Engineer: The target is the lipid/polyisoprenoid-binding YceI-like domain-containing protein from Actinomycetes.

Target sequence: MSVFGDWDVTIKTPIGSLAVSYTFRQTVDGAAGTATYKGETVALQDISIDGDRATWRQSVTKPMRLHLAFDVHVDGDTLSGHSRAGRLPRSAVTGTRRTRP

Starting minibinder: DLAERIYAAFRKLADRNPDSLEALREPLRRLEEEVDDSGLAEFLRSVIEMLKNGEDPREVLADASSYLALSFMANPGDPRARELVDALERLAQ

In silico complex, binder last:
């Protein structure tokens, strides 16, 4: 199963976690995606998909500017991997594929 | 706004001396004794180790402050945030 589709993702942080909604869509040039957090949506950058593996970058501007890099593997309806903010230690990332009602 | 206060305090420390972060050790030890969750303490300890290993203090502290600010924004009302902010501001003065 590929990363394309919709995902409910949890990113572990130093104090608790973030719950973020992701979309990945196939395009003529490869892939496009978004991340939505508390109603705000940003486009994902530099999406690379190699079989079950996906990597991308995204920039957060609130509360402060931060550049995140993600590296995950898809296993059916789950994804797992890590994110990295700059040179800091990696954070665990897990997700489940969002099913339609 | 706690997130802006955290960022400002870390930026002041990044402009000075990385050894300033050693003063966070005792407040972090006390926090660890009072809470079940050691994730914040482990994160800050990792930041301190990066500085001791020769990482660029300004880059490390800037990224750390932004990530902590995001984490506190995602988990508003966590009492650990206020303790950390107070300690950081004291050190930044």
């Amino acid at each position: 199963m590929s990363v394309f589709g919709d995902w409910d993702v949890t990113i572990k942080t130093p104090i608790g976690s973030l719950a973020v909604s992701y979309t990945f869509r196939q395009t003529v040039d490869g892939a496009a995606g978004t991340a939505t957090y508390k109603g705000e949506t940003v486009a994902l950058q530099d999406i690379s998909i190699d079989g079950d593996r996906a990597t991308w970058r995204q920039s957060v501007t609130k509360p402060m500017r931060l550049h995140l890099a993600f590296d995950v593997h898809v296993d059916g309806d789950t994804l797992s991997g890590h994110s990295r903010a700059g040179r800091l230690p990696r954070s665990a990332v897990t997700g489940t594929r969002r099913t339609r009602p | 706004d706690l997130a802006e206060r955290i960022y400002a305090a870390f930026r002041k420390l990044a402009d000075r001396n990385p050894d300033s972060l050693e003063a966070l050790r005792e407040p972090l030890r006390r926090l660890e004794e009072e809470v079940d969750d050691s994730g914040l303490a482990e994160f800050l300890r990792s930041v301190i180790e990066m500085l001791k290993n020769g990482e660029d203090p300004r880059e490390v502290l800037a990224d750390a402050s932004s990530y902590l600010a995001l984490s506190f924004m995602a988990n508003p009302g966590d009492p650990r945030a206020r303790e950390l902010v107070d300690a950081l501001e004291r050190l930044a003065q």

Analyst: Every structure and binding outcome here is computed rather than measured.

Engineer: The first mutant is Y7F/L40K. Binder Y7 rests on target M64, and binder L40 on target P14 and I15. What happens?

Analyst: Predicted affinity decreases sharply, and no reliable bound arrangement emerges. A charged lysine probably suits the nonpolar P14 and I15 poorly, though its effect can't be separated from losing the tyrosine hydroxyl.

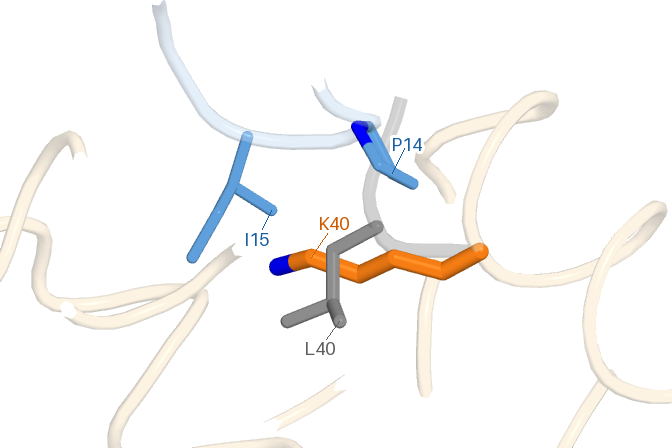
Binder edit L40K beside target P14 and I15, with the old side chain gray, the new one orange and target residues blue. These views use one predicted model apiece and draw its polar contacts as dashes; the text goes by what most predictions agree on, which may be fewer bonds.

Engineer: What about V60A/D63E/R80Y? Binder V60 has no steady target contact, while D63 touches target L88 and R80 touches target I15.

Analyst: This ranks far lower than the start, and the binder can't be placed with confidence. Alanine might weaken the fold, or either contact might be disturbed, but no single edit can be blamed.

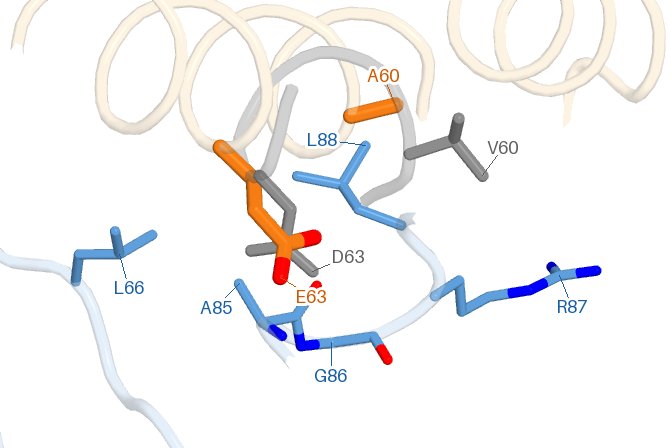
Binder edits D63E and V60A with target L66 and A85 through L88.

Engineer: Binder L68, in helix 4, lies against target P14. How does L68F do?

Analyst: It ranks lower, with no dependable model of the complex. The aromatic ring may be too bulky for the space beside that proline.

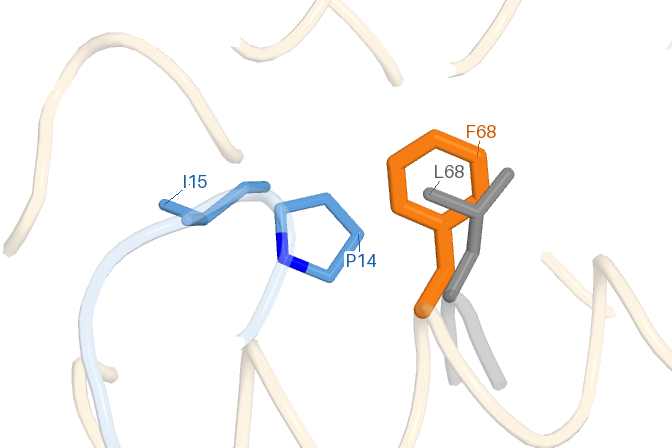
Binder edit L68F near target P14 and I15.

Engineer: Next is F43W/E55A. Binder F43, in helix 3, touches target P14 and L88, and binder loop residue E55 forms a salt bridge with target R87.

Analyst: Predicted affinity is about unchanged, so the start remains the running best. W43 keeps both contacts, while A55 loses the salt bridge. Either both edits are tolerated or their effects offset each other.

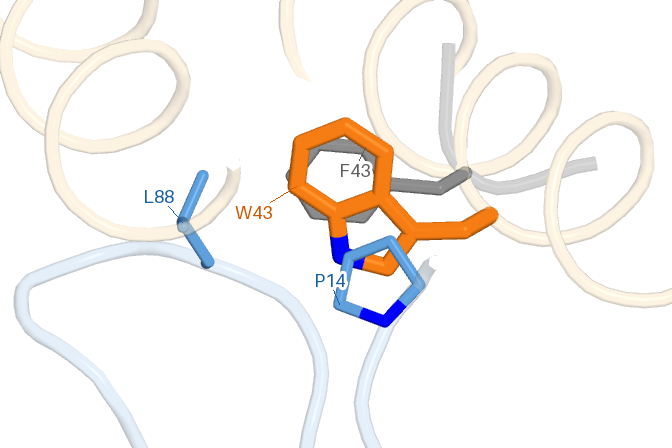
Binder edit F43W with target P14 and L88.

Engineer: Back at binder L68, against target P14, what does L68K do?

Analyst: The mutant ranks far lower, and its binding mode is uncertain. Burying a charge beside proline is probably costly. Taken with L68F, this suggests the position favors a nonpolar side chain of about leucine's size.

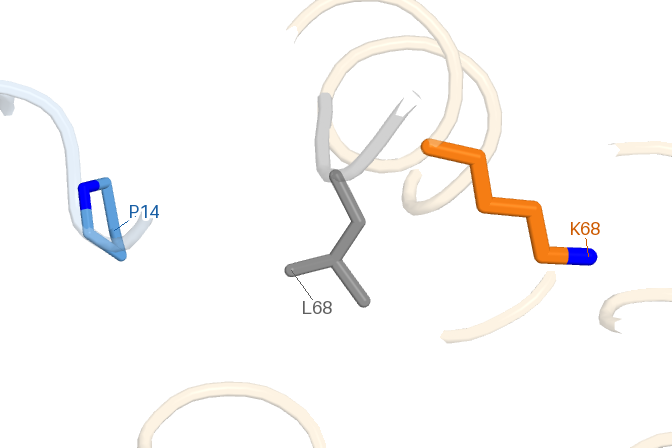
Binder edit L68K beside target P14.

Engineer: Binder M73, late in helix 4, contacts target Y37 and P63. How does M73E fare?

Analyst: Predicted affinity increases, making this the running best. E73 trades those contacts for a hydrogen bond from its backbone to target K38. Binder Y7 and A74 also leave target M64 and L18, and binder S66 loses its hydrogen bond to the target R65 backbone. Glutamate may suit the nearby lysines, but the contacts alone don't explain the gain.

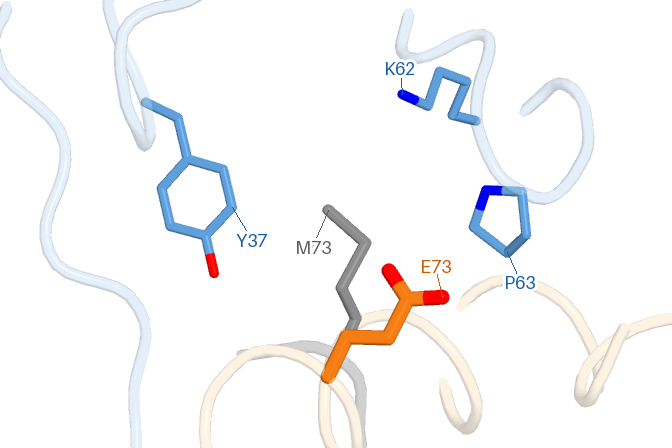
Binder edit M73E with target Y37, K62 and P63.

Engineer: On top of M73E comes E55F/L70V/F72L. Binder E55 pairs with target R87, L70 touches target L18, and F72 touches target I15.

Analyst: It ranks lower than the running best. F55 only grazes R87, which pairs with binder E59 instead. V70 touches target L18 and L66, and L72 stays on I15. The smaller side chains may fill the interface less well, though the edits aren't separated.

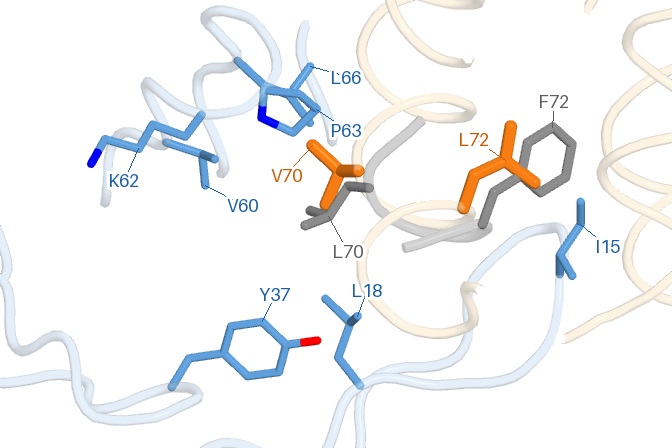
Binder edits L70V and F72L with target residues including I15, L18 and L66.

Engineer: Binder A3, in helix 1, sits against target P63 and M64. What comes of A3I?

Analyst: The ranking hardly moves, and the edit isn't kept. I3 has the same partners, and binder Y7 and A74 regain target M64 and L18, while binder D63 leaves target L66. There seems to be room for extra bulk but little reward for it.

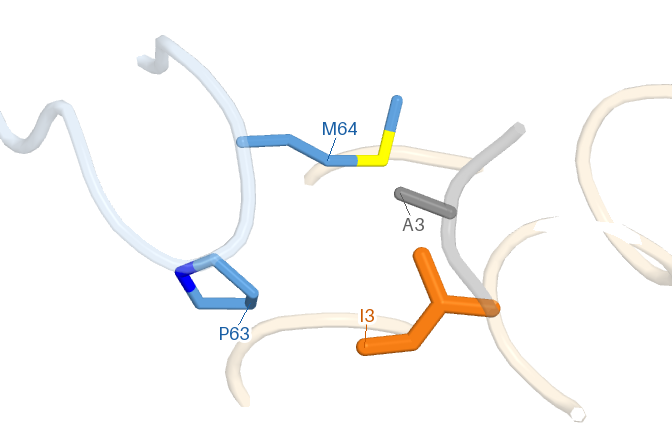
Binder edit A3I with target P63 and M64.

Engineer: Now S66A/Y67F/F72M, all in helix 4. Binder S66 touches target L66, and F72 touches target I15. Binder Y67 lies among target T13, P14, L66 and L88, hydrogen bonding to target S91 and the K12 backbone.

Analyst: This ranks higher, and all three edits carry forward. F67 gives up the hydrogen bonds but keeps the ring contacts and adds target A85. A66 stays on target L66, and M72 only brushes I15. Binder E59 and D63 also engage target R87, and binder A69 reaches target M64. Removing hydroxyls may suit this largely nonpolar patch, since a buried hydrogen bond doesn't always repay the cost of shedding water, but no edit can be credited alone.

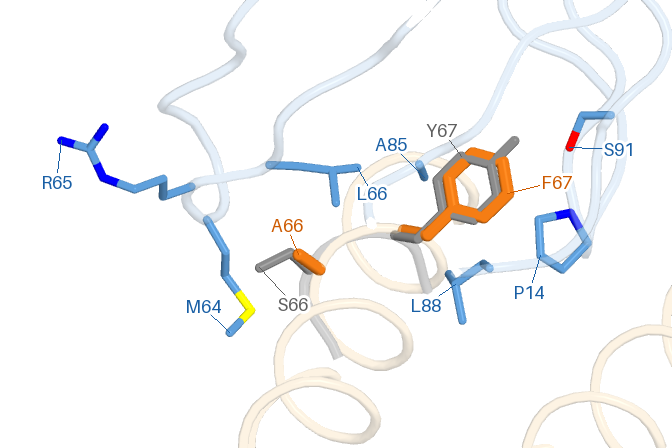
Binder edits Y67F and S66A with target residues including P14, L66, A85, L88 and S91.

Engineer: And L40I/A69V/N75Y? Binder L40 covers target P14 and I15, and A69 touches target M64. Binder loop residue N75 lies on target I15 and G16 and hydrogen bonds to the backbone of target I15 and S17.

Analyst: Predicted affinity decreases. I40 keeps its partners and adds a backbone hydrogen bond with P14, and V69 adds target P63. Y75 keeps the bond to S17 but loses the one to I15, whose backbone now bonds to binder R80. Binder A74 and D78 lose target L18 and I15. Compact asparagine may fit this target loop better, although the other edits could contribute.

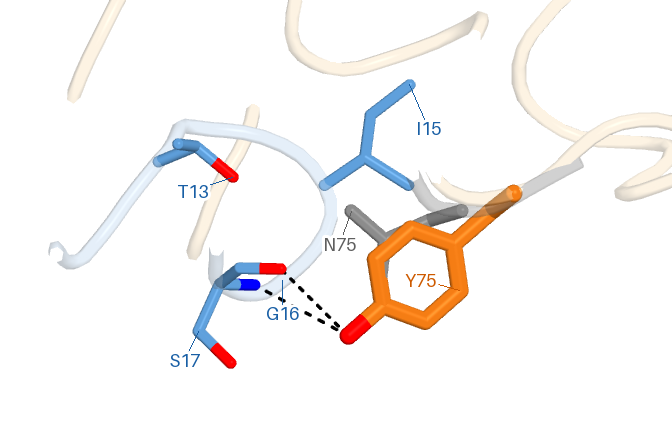
Binder edit N75Y with target T13, I15, G16 and S17.

Engineer: What does A69P do on its own, where binder A69 meets target M64?

Analyst: There is a large decrease in predicted affinity, and no trustworthy pose. Proline lacks the backbone hydrogen that a helix needs, so it probably distorts helix 4, which carries much of the interface.

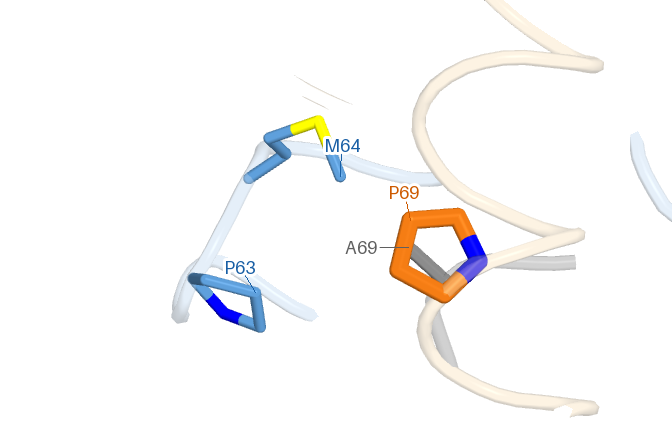
Binder edit A69P near target P63 and M64.

Engineer: L40V/A69W again changes the binder residues on target P14 and I15 and on target M64. Where does it rank?

Analyst: Lower than the running best. V40 holds I15 but loses P14, and W69 touches target P63 instead of M64. Valine may be too short or tryptophan too large, and this mutant can't tell which.

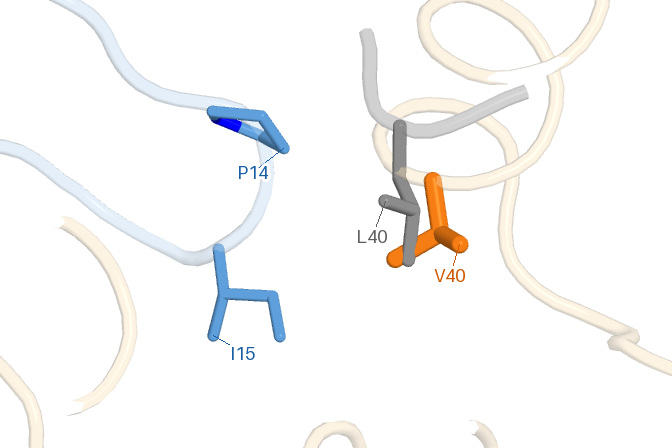
Binder edit L40V with target P14 and I15.

Engineer: Consider A64H/D78W/R80A. Binder A64, in helix 4, just reaches target L88, while binder D78 and R80 both lean on target I15.

Analyst: Predicted affinity decreases steeply, leaving the complex too uncertain to read contacts from. Histidine could crowd a tight space, or the other edits could disrupt the cover around I15.

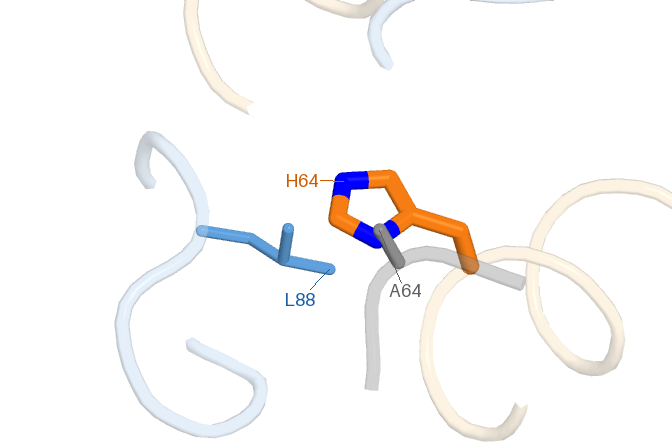
Binder edit A64H near target L88.

Engineer: How about L40V/M50L/A74G? Binder L40 touches target P14 and I15, M50 spans target R87, L88 and P89, and A74 meets target L18.

Analyst: It ranks about level and isn't carried forward. V40 now keeps only P14, L50 loses P89, and G74 makes only glancing contacts. Since valine is tolerated here, A69W looks the likelier cause of the L40V/A69W decrease, though compensation is possible.

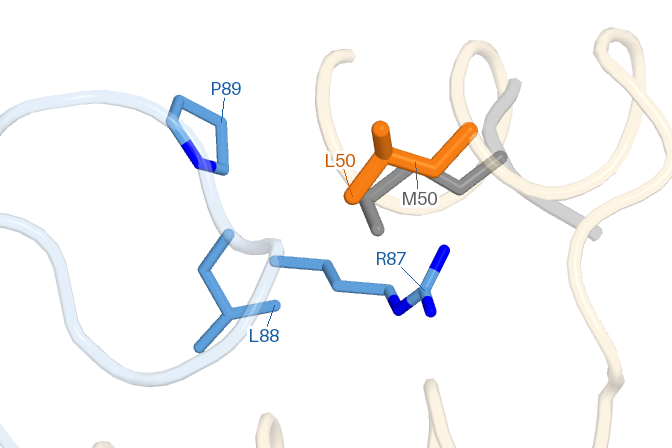
Binder edit M50L with target R87, L88 and P89.

Engineer: Binder D63 touches target L88 and hydrogen bonds to the target R87 backbone. What does D63E do alone?

Analyst: Predicted affinity stays about the same, so D63 remains. E63 keeps both interactions, touches target G86 and adds a salt bridge to R87. That may be worth little because R87 already has acidic partners. It also hints that V60A or R80Y drove the earlier decrease, albeit in a different background.

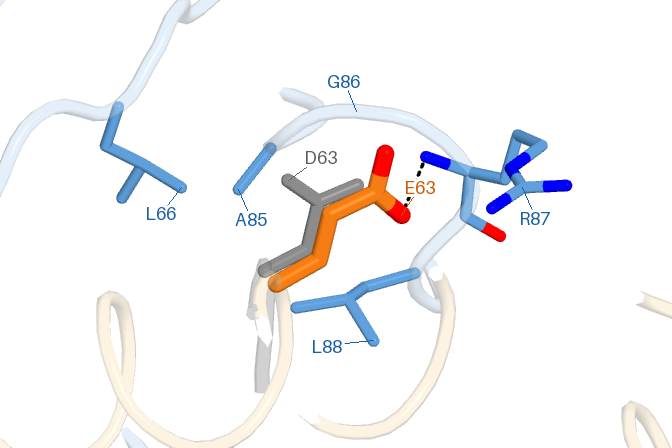
Binder edit D63E with target L66 and A85 through L88.

Engineer: In I48A/A62R, neither binder I48, in helix 3, nor A62, in helix 4, starts with a steady target contact. What is the result?

Analyst: The mutant ranks higher and becomes the running best. R62 lies against target M64, while A48 still has no steady contact. Binder A3 regains M64 and binder D63 regains target L66, though D63 loses its bond to R87 and binder A69 leaves M64. Arginine's long carbon chain plausibly covers the methionine, but I48A might also help by shifting the helices.

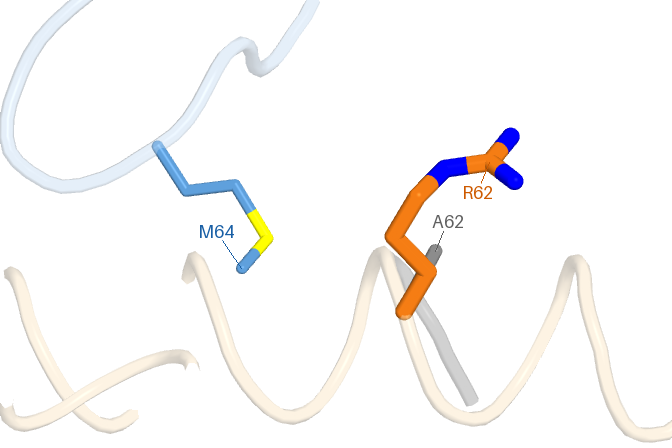
Binder edit A62R beside target M64.

Engineer: Which design is best overall?

Analyst: The one carrying I48A/A62R/S66A/Y67F/F72M/M73E. It ranks far higher than the start, and its interface is predicted with confidence.

Final sequence: DLAERIYAAFRKLADRNPDSLEALREPLRRLEEEVDDSGLAEFLRSVAEMLKNGEDPREVLRDASAFLALSMEANPGDPRARELVDALERLAQ

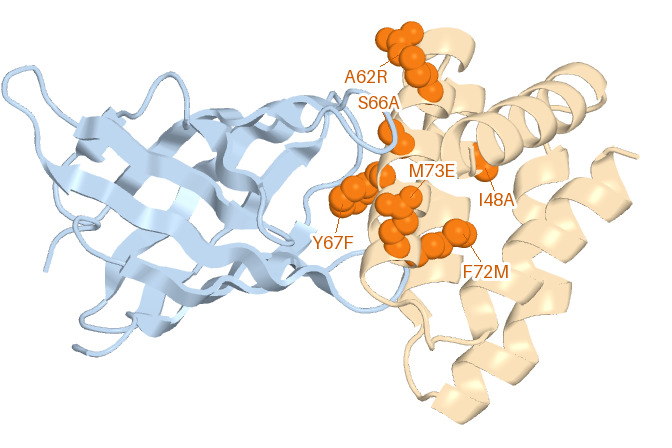
The whole final complex, with the target pale blue, the binder pale orange and side chains that differ from the start as orange spheres.

Engineer: So what does this target want from a binder?

Analyst: The predictions favor nonpolar cover for target P14, I15, L66 and L88, supplied by binder helices 3 and 4. That means an aliphatic residue at binder position 40, aromatic rings at 43 and 67, and leucine at 68. Binder A66 and F67 are favored as a set with M72, and R62, on target M64, together with A48.

Around that patch, binder S71 and N75 hydrogen bond to the target stretch from T13 to S17, and binder D78 and R80 flank target I15. Glutamate at 73, near target K38, is the only edit that increases predicted affinity by itself. Extra bulk at 3 or another salt bridge to target R87 adds little.

The predictions disfavor lysine or phenylalanine at 68 and proline at 69. Less certainly, because those edits come in groups, they also argue against a charge at 40, bulk at 64, 69 or 75, and replacing R80.